Scientist: What sort of surface does the binder cover? The target is a YfiR family protein from an Acidobacteriota bacterium, possibly just one domain of it, and the binder is an 81-residue minibinder.

Target: MMAAILLLNAGQWAHAASETNNEYAVKAAFLFHFAQLTTWPAQMFPHPDSPVVFCTIGRDPFDGSLDNAVAGKKIQGHPVKVLHLKQMAGLQGCHLLFTGEQEMSRMSALNTALRGLPVLTVGESESFLKQGGMIDFRSEKDRLRFDVNLGPAQSSSLGFSSTLLSLARTVIQAH

Starting binder: NSEDIPEEVLLFISIIIDFLELAAKQPDKKQDFFNIALYAFKNIEDRTTKEQFYEEASERLKNDPELLKILEEFYKELKAE

This is the structural model for those sequences.
């Protein structure tokens, strides 16, 4: 009885870890595609070789999947770079920032540091958009979906393609 | 007609192809990338058939024989699901 329970629990843990890794690999691929479907102000690319910079902050849930998703690729002719930030320093160099669930306690500070900067913010917390985020990953009936908040994106001078908006589960309109 | 395929399905097909490209570049991790591609397909399996996915992916890759071979290998696993 006890040995069978332990074996079942061990199997459940290994399966859950594998699905979590697959989920973040797919989310990393989504981040690349979100960037392809977003327009930044031209000033964010002063040189043809200026990279599109994908940032994480704090704990990095991708565990290399984000580097894999962008390796050897370009967005609108620009190379892609990944930057793993531990602190708020460096946010101004980002084109896209992913904020994991474990980093939501710093959202107020992030919003202040990012105010007016054309940085595409992507999260996965249920409250992310309510707290000023732009794109939020959601699970719906075991499918990975996302919601979009146009207000913060427009305030930050970001353009979303009609394709990106048609893919969203929900689009929150600007005021 | 490709206009009959929902845009979300087209996006997930692009994501699956991204992982097939990684499988081609990193053959020692091919099964890991196939498992991710299988996971991605589950998001659209109620709106496209495996055959419809294969036809669309093959058309996108028609000029890339290396990736077409990888797609065929993946499709065998997809059908076994």
């Amino acid at each position: 009885m006890m040995a069978a329970i332990l074996l079942l629990n061990a199997g459940q843990w290994a399966h859950a870890a594998s699905e979590t890794n697959n989920e973040y690999a797919v989310k990393a691929a989504f981040l690349f595609h979100f960037a392809q479907l977003t327009t930044w102000p031209a000033q964010m690319f002063p040189h043809p070789d200026s990279p599109v910079v994908f940032c994480t902050i704090g704990r990095d849930p991708f565990d290399g999947s984000l580097d894999n998703a962008v390796a050897g690729k370009k967005i609108q002719g620009h190379p892609v770079k990944v930057l793993h930030l531990k602190q708020m320093a460096g946010l101004q160099g980002c084109h896209l920032l992913f904020t994991g669930e474990q980093e939501m306690s710093r959202m107020s500070a992030l919003n202040t540091a990012l105010r007016g900067l054309p940085v595409l913010t992507v999260g996965e917390s249920e409250s992310f958009l309510k707290q000023g985020g732009m794109i939020d990953f959601r699970s719906e009936k075991d499918r990975l979906r996302f919601d979009v908040n146009l207000g913060p994106a427009q305030s930050s001078s970001l353009g979303f393609s009609s394709t990106l908006l048609s893919l969203a589960r929900t689009v929150i309109q600007a005021h | 007609n490709s206009e009959d395929i929902p845009e979300e399905v087209l996006l997930f097909i692009s994501i699956i192809i991204d992982f097939l490209e990684l499988a081609a570049k990193q053959p020692d991790k091919k099964q890991d990338f196939f498992n991710i591609a299988l996971y991605a397909f589950k998001n659209i399996e109620d709106r496209t058939t495996k055959e419809q996915f294969y036809e669309e992916a093959s058309e996108r890759l028609k000029n890339d024989p290396e990736l077409l071979k990888i797609l065929e290998e993946f499709y065998k696993e997809l059908k076994a699901e």

Colleague: It is mostly helical, with a hydrophobic middle formed by the target's Ala25, Val26, Ala29, Phe30 and Leu167, next to His33. Around this lie polar residues, including Asn22, Asn68 and Lys73, and a strand carrying Arg143, Leu144 and Arg145. The binder lays its first two helices and a loop across the site. All structures and binding changes here come from a model's predictions, and none is measured.

Scientist: Take the starting design as the reference, to be replaced whenever a mutant does better. Which way does binding move with R47M?

Colleague: Upward: binding is predicted to improve. The binder's Arg47, in the loop after the second helix, sits close to the target's Arg143, positive against positive. Met47 makes no lasting contact, but the binder's Asn43 now rests against Arg143. The gain probably comes from removing the repulsion. R47M enters the reference.

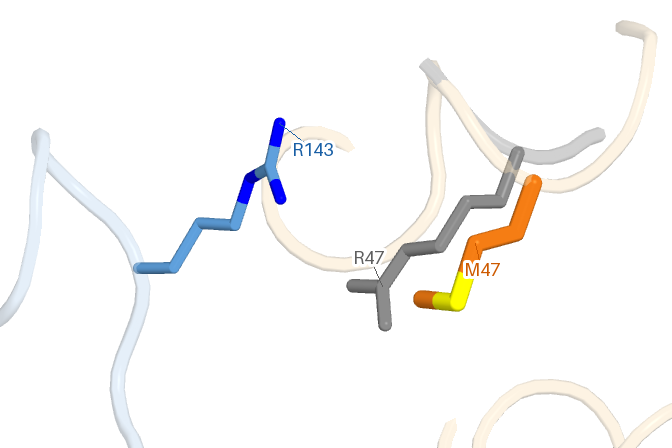
The R47M swap and the target's Arg143, with the old side chain in gray, the new one in orange and target residues in blue. Here and below, any dashes link polar atoms that lie close in one sampled model; only those that persist from model to model count as bonds in the text.

Scientist: Does Y39F weaken or strengthen the grip?

Colleague: It weakens the predicted grip. Tyr39, on the binder's second helix, lies against the target's Asn22, Glu23 and Val26. Phenylalanine keeps these and adds Glu19, while elsewhere the binder's Glu7 loses its hydrogen bond to the target's Ser166. The hydroxyl may suit such polar surroundings, though the local contacts don't show why it matters. Tyr39 stays.

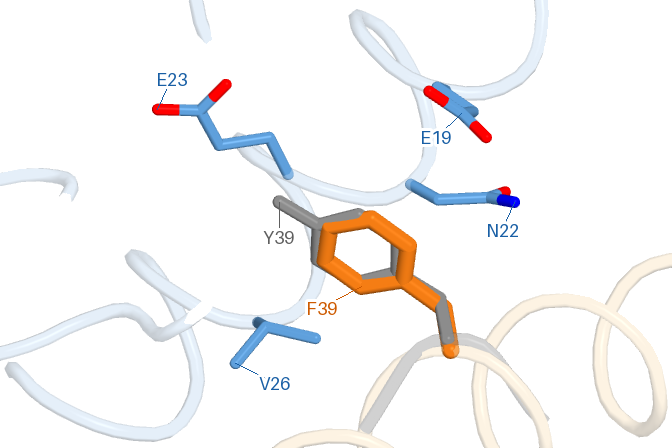
The Y39F swap with the target's Glu19, Asn22, Glu23 and Val26.

Scientist: True or false: compared with the reference, D18K changes binding very little.

Colleague: False; binding deteriorates in the model. Asp18, on the binder's first helix, hydrogen-bonds to the target's His33 and forms a salt bridge with Lys73. Lysine gives up both, leans on the target's Ala69 and brings its own positive charge near Lys73. Trading attraction for repulsion is the likely cost, and the swap is dropped.

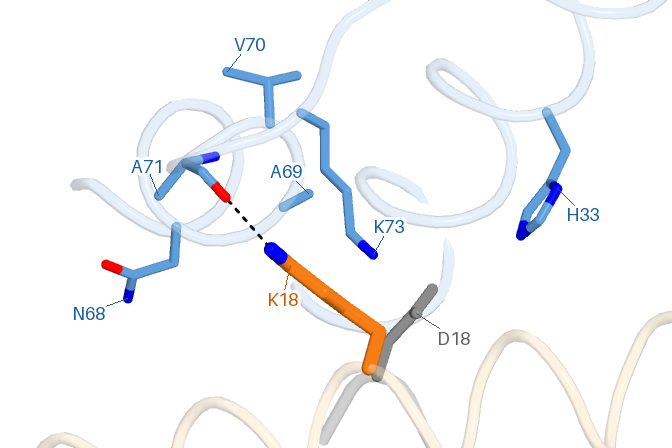
The D18K swap with nearby target residues, including His33, Ala69 and Lys73.

Scientist: Does F33G damage binding?

Colleague: It does; predicted binding suffers badly. The binder's Phe33, on the second helix, only grazes the target's Asn68. Glycine has no regular contact, and the binder's Leu22 also parts from Asn68. That seems too little to explain so large a drop. The ring may support the binder's own fold, and glycine, being so flexible, tends to destabilize helices. Phe33 is kept.

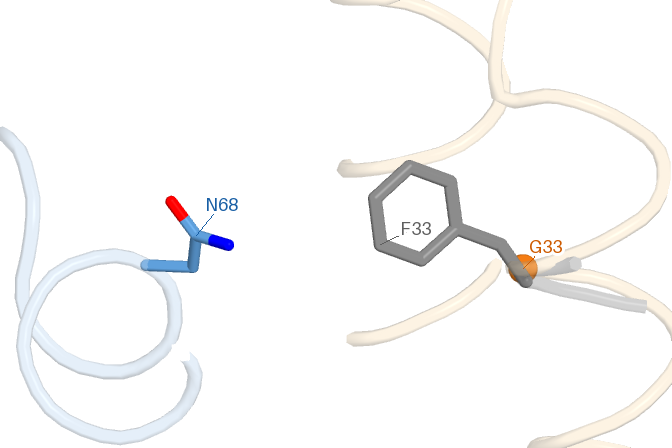
The F33G swap beside the target's Asn68.

Scientist: What is the impact of L22T on binding strength?

Colleague: Computed binding strength decreases. Leu22, on the binder's first helix, rests against the target's Asn68, and threonine fails to hold that contact. The hydrogen bond from Glu7 to the target's Ser166 also goes. Threonine is shorter and branches next to the backbone, so it probably reaches less well and is less comfortable in a helix. The reference keeps leucine.

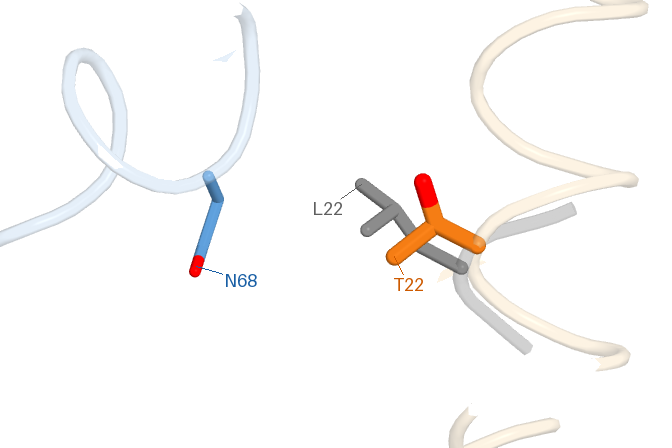
The L22T swap beside the target's Asn68.

Scientist: Does the N43Y mutant show higher affinity than the reference?

Colleague: Yes, its predicted affinity is higher. Asn43, on the binder's second helix, touches the target's Arg143 and hydrogen-bonds to the backbone of Leu144. Tyrosine loses that bond but spreads across Asp142, Arg143 and Leu144, and the binder's Met47 now settles against Arg143 too. An aromatic ring offers a broad face to arginine and leucine side chains, which plausibly outweighs the lost bond. N43Y joins R47M in the reference.

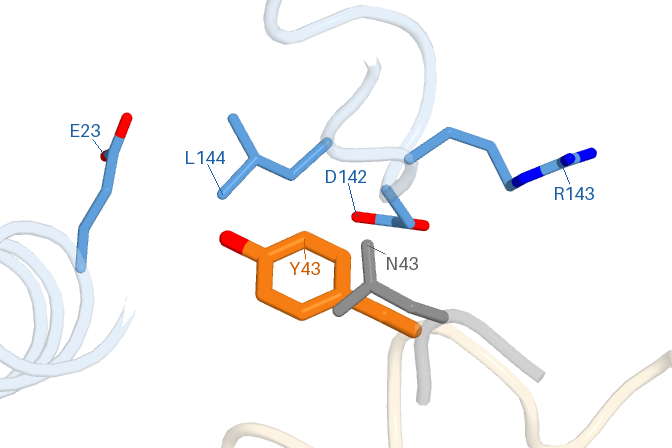
The N43Y swap with the target's Glu23, Asp142, Arg143 and Leu144.

Scientist: In which direction does A40W take binding?

Colleague: Downward, and steeply, according to the model. Ala40, on the binder's second helix, just brushes the target's Val26. With tryptophan, the model cannot place the binder with any certainty, so there are no new contacts to trust. My inference is that a methyl group fits this space and a bulky double ring does not. Alanine stays.

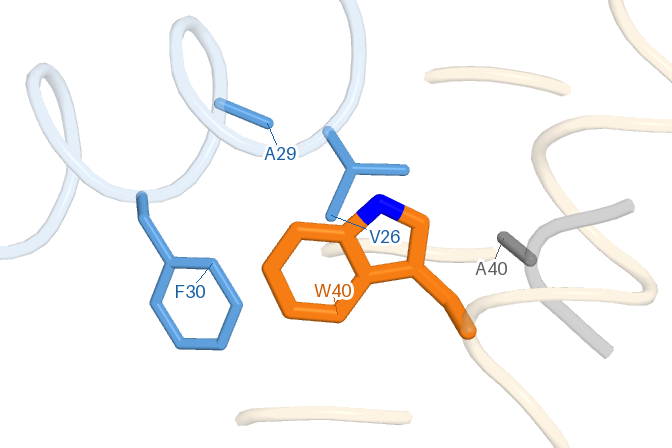
The A40W swap with the target's Val26, Ala29 and Phe30.

Scientist: Is the grip stronger or weaker with Y43E?

Colleague: Much weaker, as modelled. The binder's Tyr43 covers the target's Asp142, Arg143 and Leu144. Glutamate still touches Arg143 and makes hydrogen bonds involving backbone with Arg143 and Leu144, but the broad coverage is gone. So is a salt bridge that the binder's Glu8 makes with Arg143 in the reference. Since tyrosine does better than both asparagine and glutamate, this spot seems to value a ring over hydrogen bonds, and Tyr43 remains.

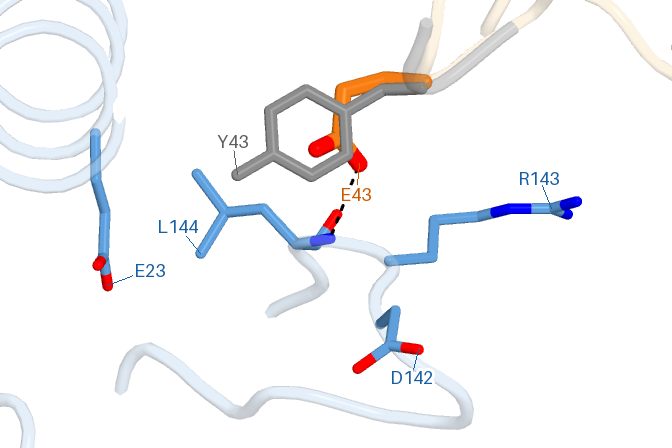
The Y43E swap with the target's Glu23, Asp142, Arg143 and Leu144.

Scientist: D18T leaves binding much as it is: true or false?

Colleague: False; binding is expected to worsen. Threonine hydrogen-bonds to the target's Lys73, but lacks Asp18's salt bridge there and its bond to His33. The binder's Glu21 picks up a salt bridge with Lys73, apparently without making up the loss. Together with the lysine mutant, this suggests that position 18 needs a negative charge. The reference is unchanged.

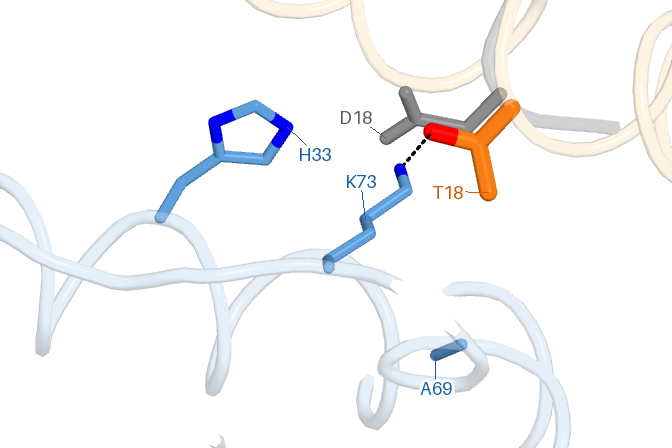
The D18T swap with the target's His33, Ala69 and Lys73.

Scientist: Does D18E harm binding?

Colleague: It doesn't; predicted binding improves. Glutamate preserves aspartate's hydrogen bond to the target's His33 and salt bridge with Lys73, and also lies against His33, although the binder's Tyr39 slips off Val26. The extra methylene probably lets the same charge reach its partners while adding some packing. Glutamate also suits a helix better than aspartate. D18E is carried forward.

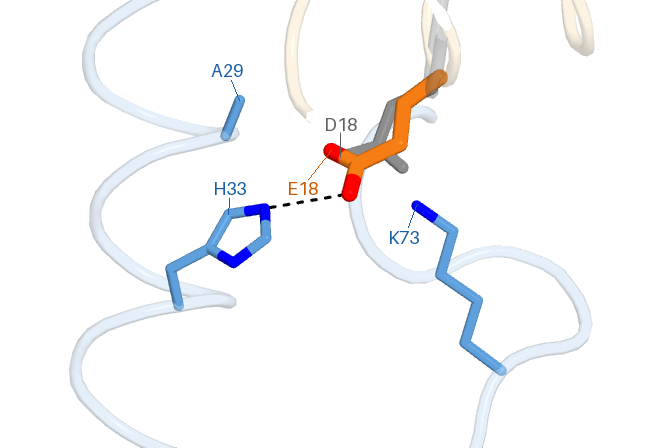
The D18E swap with the target's Ala29, His33 and Lys73.

Scientist: How does I36P affect binding strength?

Colleague: It increases in the prediction. Ile36, on the binder's second helix, sits against the target's Asn22 and Ala25, and so does proline. Elsewhere, the binder's Tyr39 gains contact with the target's Glu19, while the binder's Phe19 leaves Ala29. These contacts don't explain the gain. Proline often disrupts helices, so I would not generalize, though here it may shift the helix into a better fit. The reference takes on I36P.

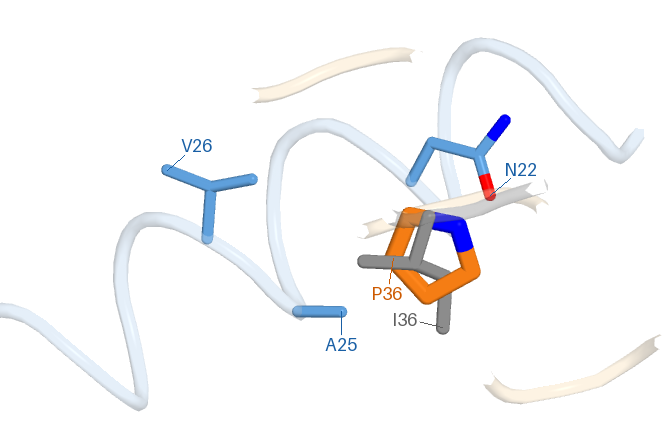
The I36P swap with the target's Asn22, Ala25 and Val26.

Scientist: Is affinity enhanced in the E8G mutant?

Colleague: No, modelled affinity is diminished. Glu8, on the binder's first helix, forms salt bridges with the target's Arg143 and Arg145 and lies along Arg145. Glycine manages only a faint touch on Leu167. The binder's Leu11 also loses the target's Leu167, and Tyr39 loses Glu19. The arginines probably favor an acidic partner, and glycine may loosen the helix as well. Glu8 is retained.

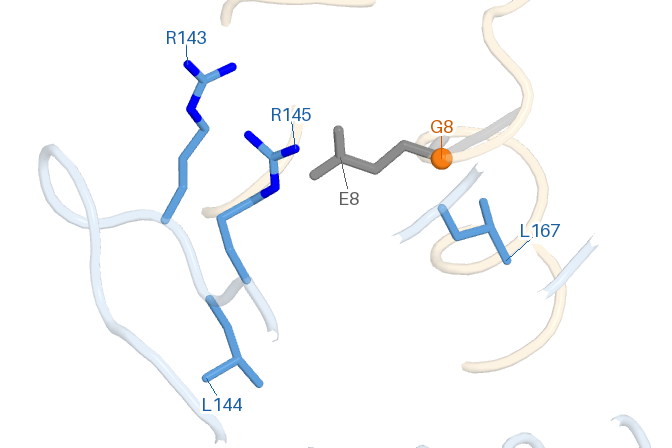
The E8G swap with the target's Arg143, Leu144, Arg145 and Leu167.

Scientist: Does binding go up or down with L11F?

Colleague: Neither; predicted binding is about the same. Leu11, on the binder's first helix, nestles against the target's Phe30, His33 and Leu167, and phenylalanine meets the same residues. The binder's Ile15 loses touch with His33 and Glu18 loses its salt bridge with Lys73, so any benefit from the larger hydrophobic side chain may be offset. With no clear gain, leucine stays.

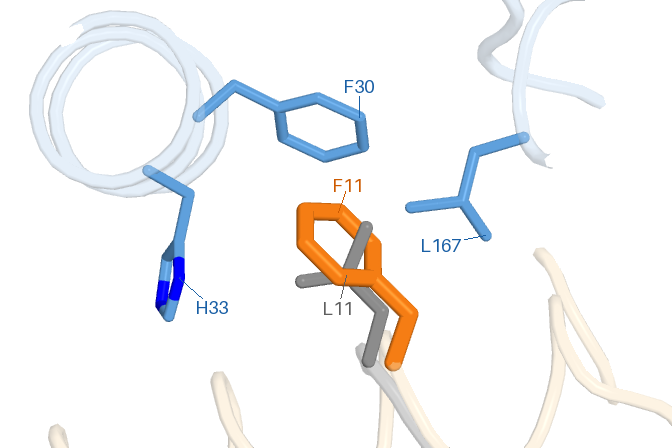
The L11F swap with the target's Phe30, His33 and Leu167.

Scientist: And does L11Y loosen or tighten the grip?

Colleague: It loosens the computed grip greatly. Tyrosine keeps leucine's contacts with the target's Phe30, His33 and Leu167 and even adds a hydrogen bond to His33, so the contacts alone don't account for it. Because phenylalanine is tolerated, suspicion falls on the hydroxyl, which may be too bulky or too costly to bury in this largely hydrophobic spot. The swap is not kept.

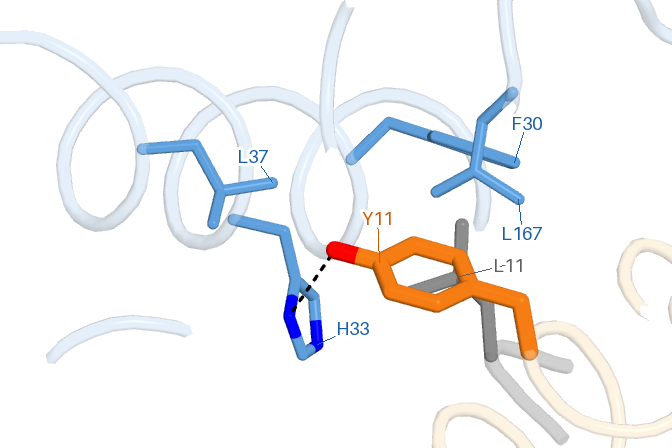
The L11Y swap with the target's Phe30, His33, Leu37 and Leu167.

Scientist: Is it true that F12L makes little difference to binding?

Colleague: No; predicted binding deteriorates sharply. Phe12, on the binder's first helix, lies against the target's Phe30, and leucine still touches it. However, the binder's Glu8 no longer lies along Arg145, and Tyr39 loses the target's Glu19. The smaller leucine probably fills the space less well and cannot pair ring to ring with Phe30. Phe12 stays in the reference.

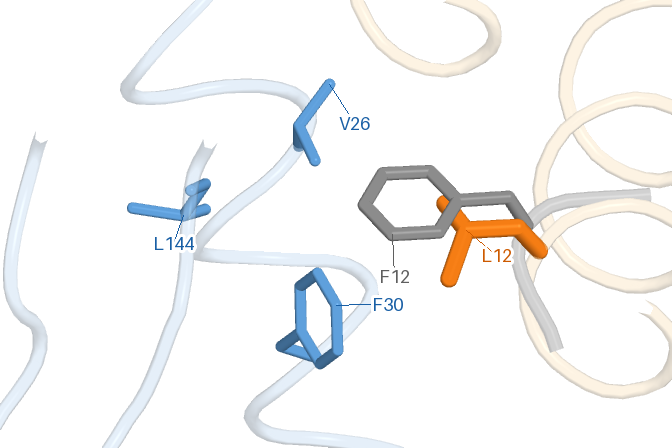
The F12L swap with the target's Val26, Phe30 and Leu144.

Scientist: Does F19L hurt binding?

Colleague: It does; modelled binding suffers heavily. The binder's Phe19, on the first helix, covers the target's Ala25 and Val26 in the reference, whereas leucine finds no stable contact. The binder's Ile15 also loses His33, and Glu18 its salt bridge with Lys73. These small target side chains seem to leave a space that takes a large ring to fill, so Phe19 remains.

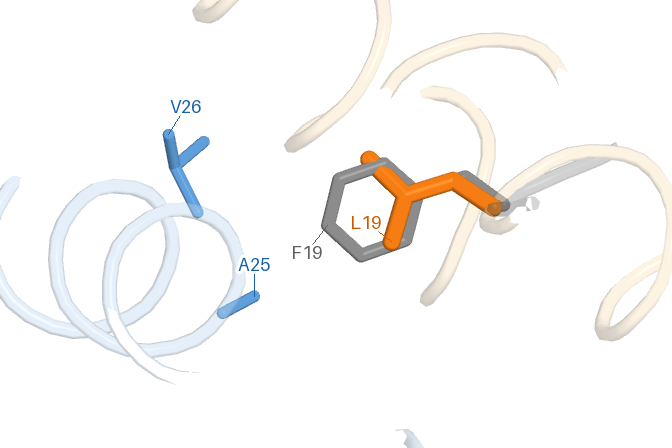
The F19L swap with the target's Ala25 and Val26.

Scientist: Which design comes out best overall?

Colleague: The one carrying R47M, N43Y, D18E and I36P. It is predicted to bind far better than the start, and the model is confident of its interface, though real binding is unknown.

Final binder: NSEDIPEEVLLFISIIIEFLELAAKQPDKKQDFFNPALYAFKYIEDMTTKEQFYEEASERLKNDPELLKILEEFYKELKAE

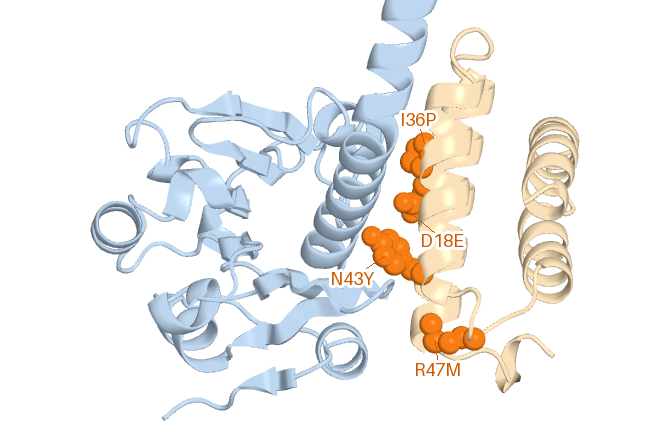
The whole final complex, with the target in pale blue, the binder in pale orange and the side chains that differ from the start as orange spheres.

Scientist: So what does this target want from a binder?

Colleague: The predictions favor a hydrophobic face on the binder's first helix: phenylalanine at 12 against the target's Phe30, phenylalanine at 19 over Ala25 and Val26, and leucine or phenylalanine at 11. Ile15 belongs to this face too, but is untested. Acidic side chains flank it, with glutamate at 8 for Arg143 and Arg145, and at 18 for His33 and Lys73. Leucine at 22 and phenylalanine at 33 are favored beside Asn68. Along the second helix and loop, the model prefers proline at 36, tyrosine at 39, little alanine at 40, tyrosine at 43 against the target's strand, and neutral methionine at 47.

It disfavors positive charge near the target's Lys73 or Arg143, glycine at 8 or 33, tyrosine at 11, tryptophan at 40, glutamate at 43, and smaller side chains at 12, 19 or 22.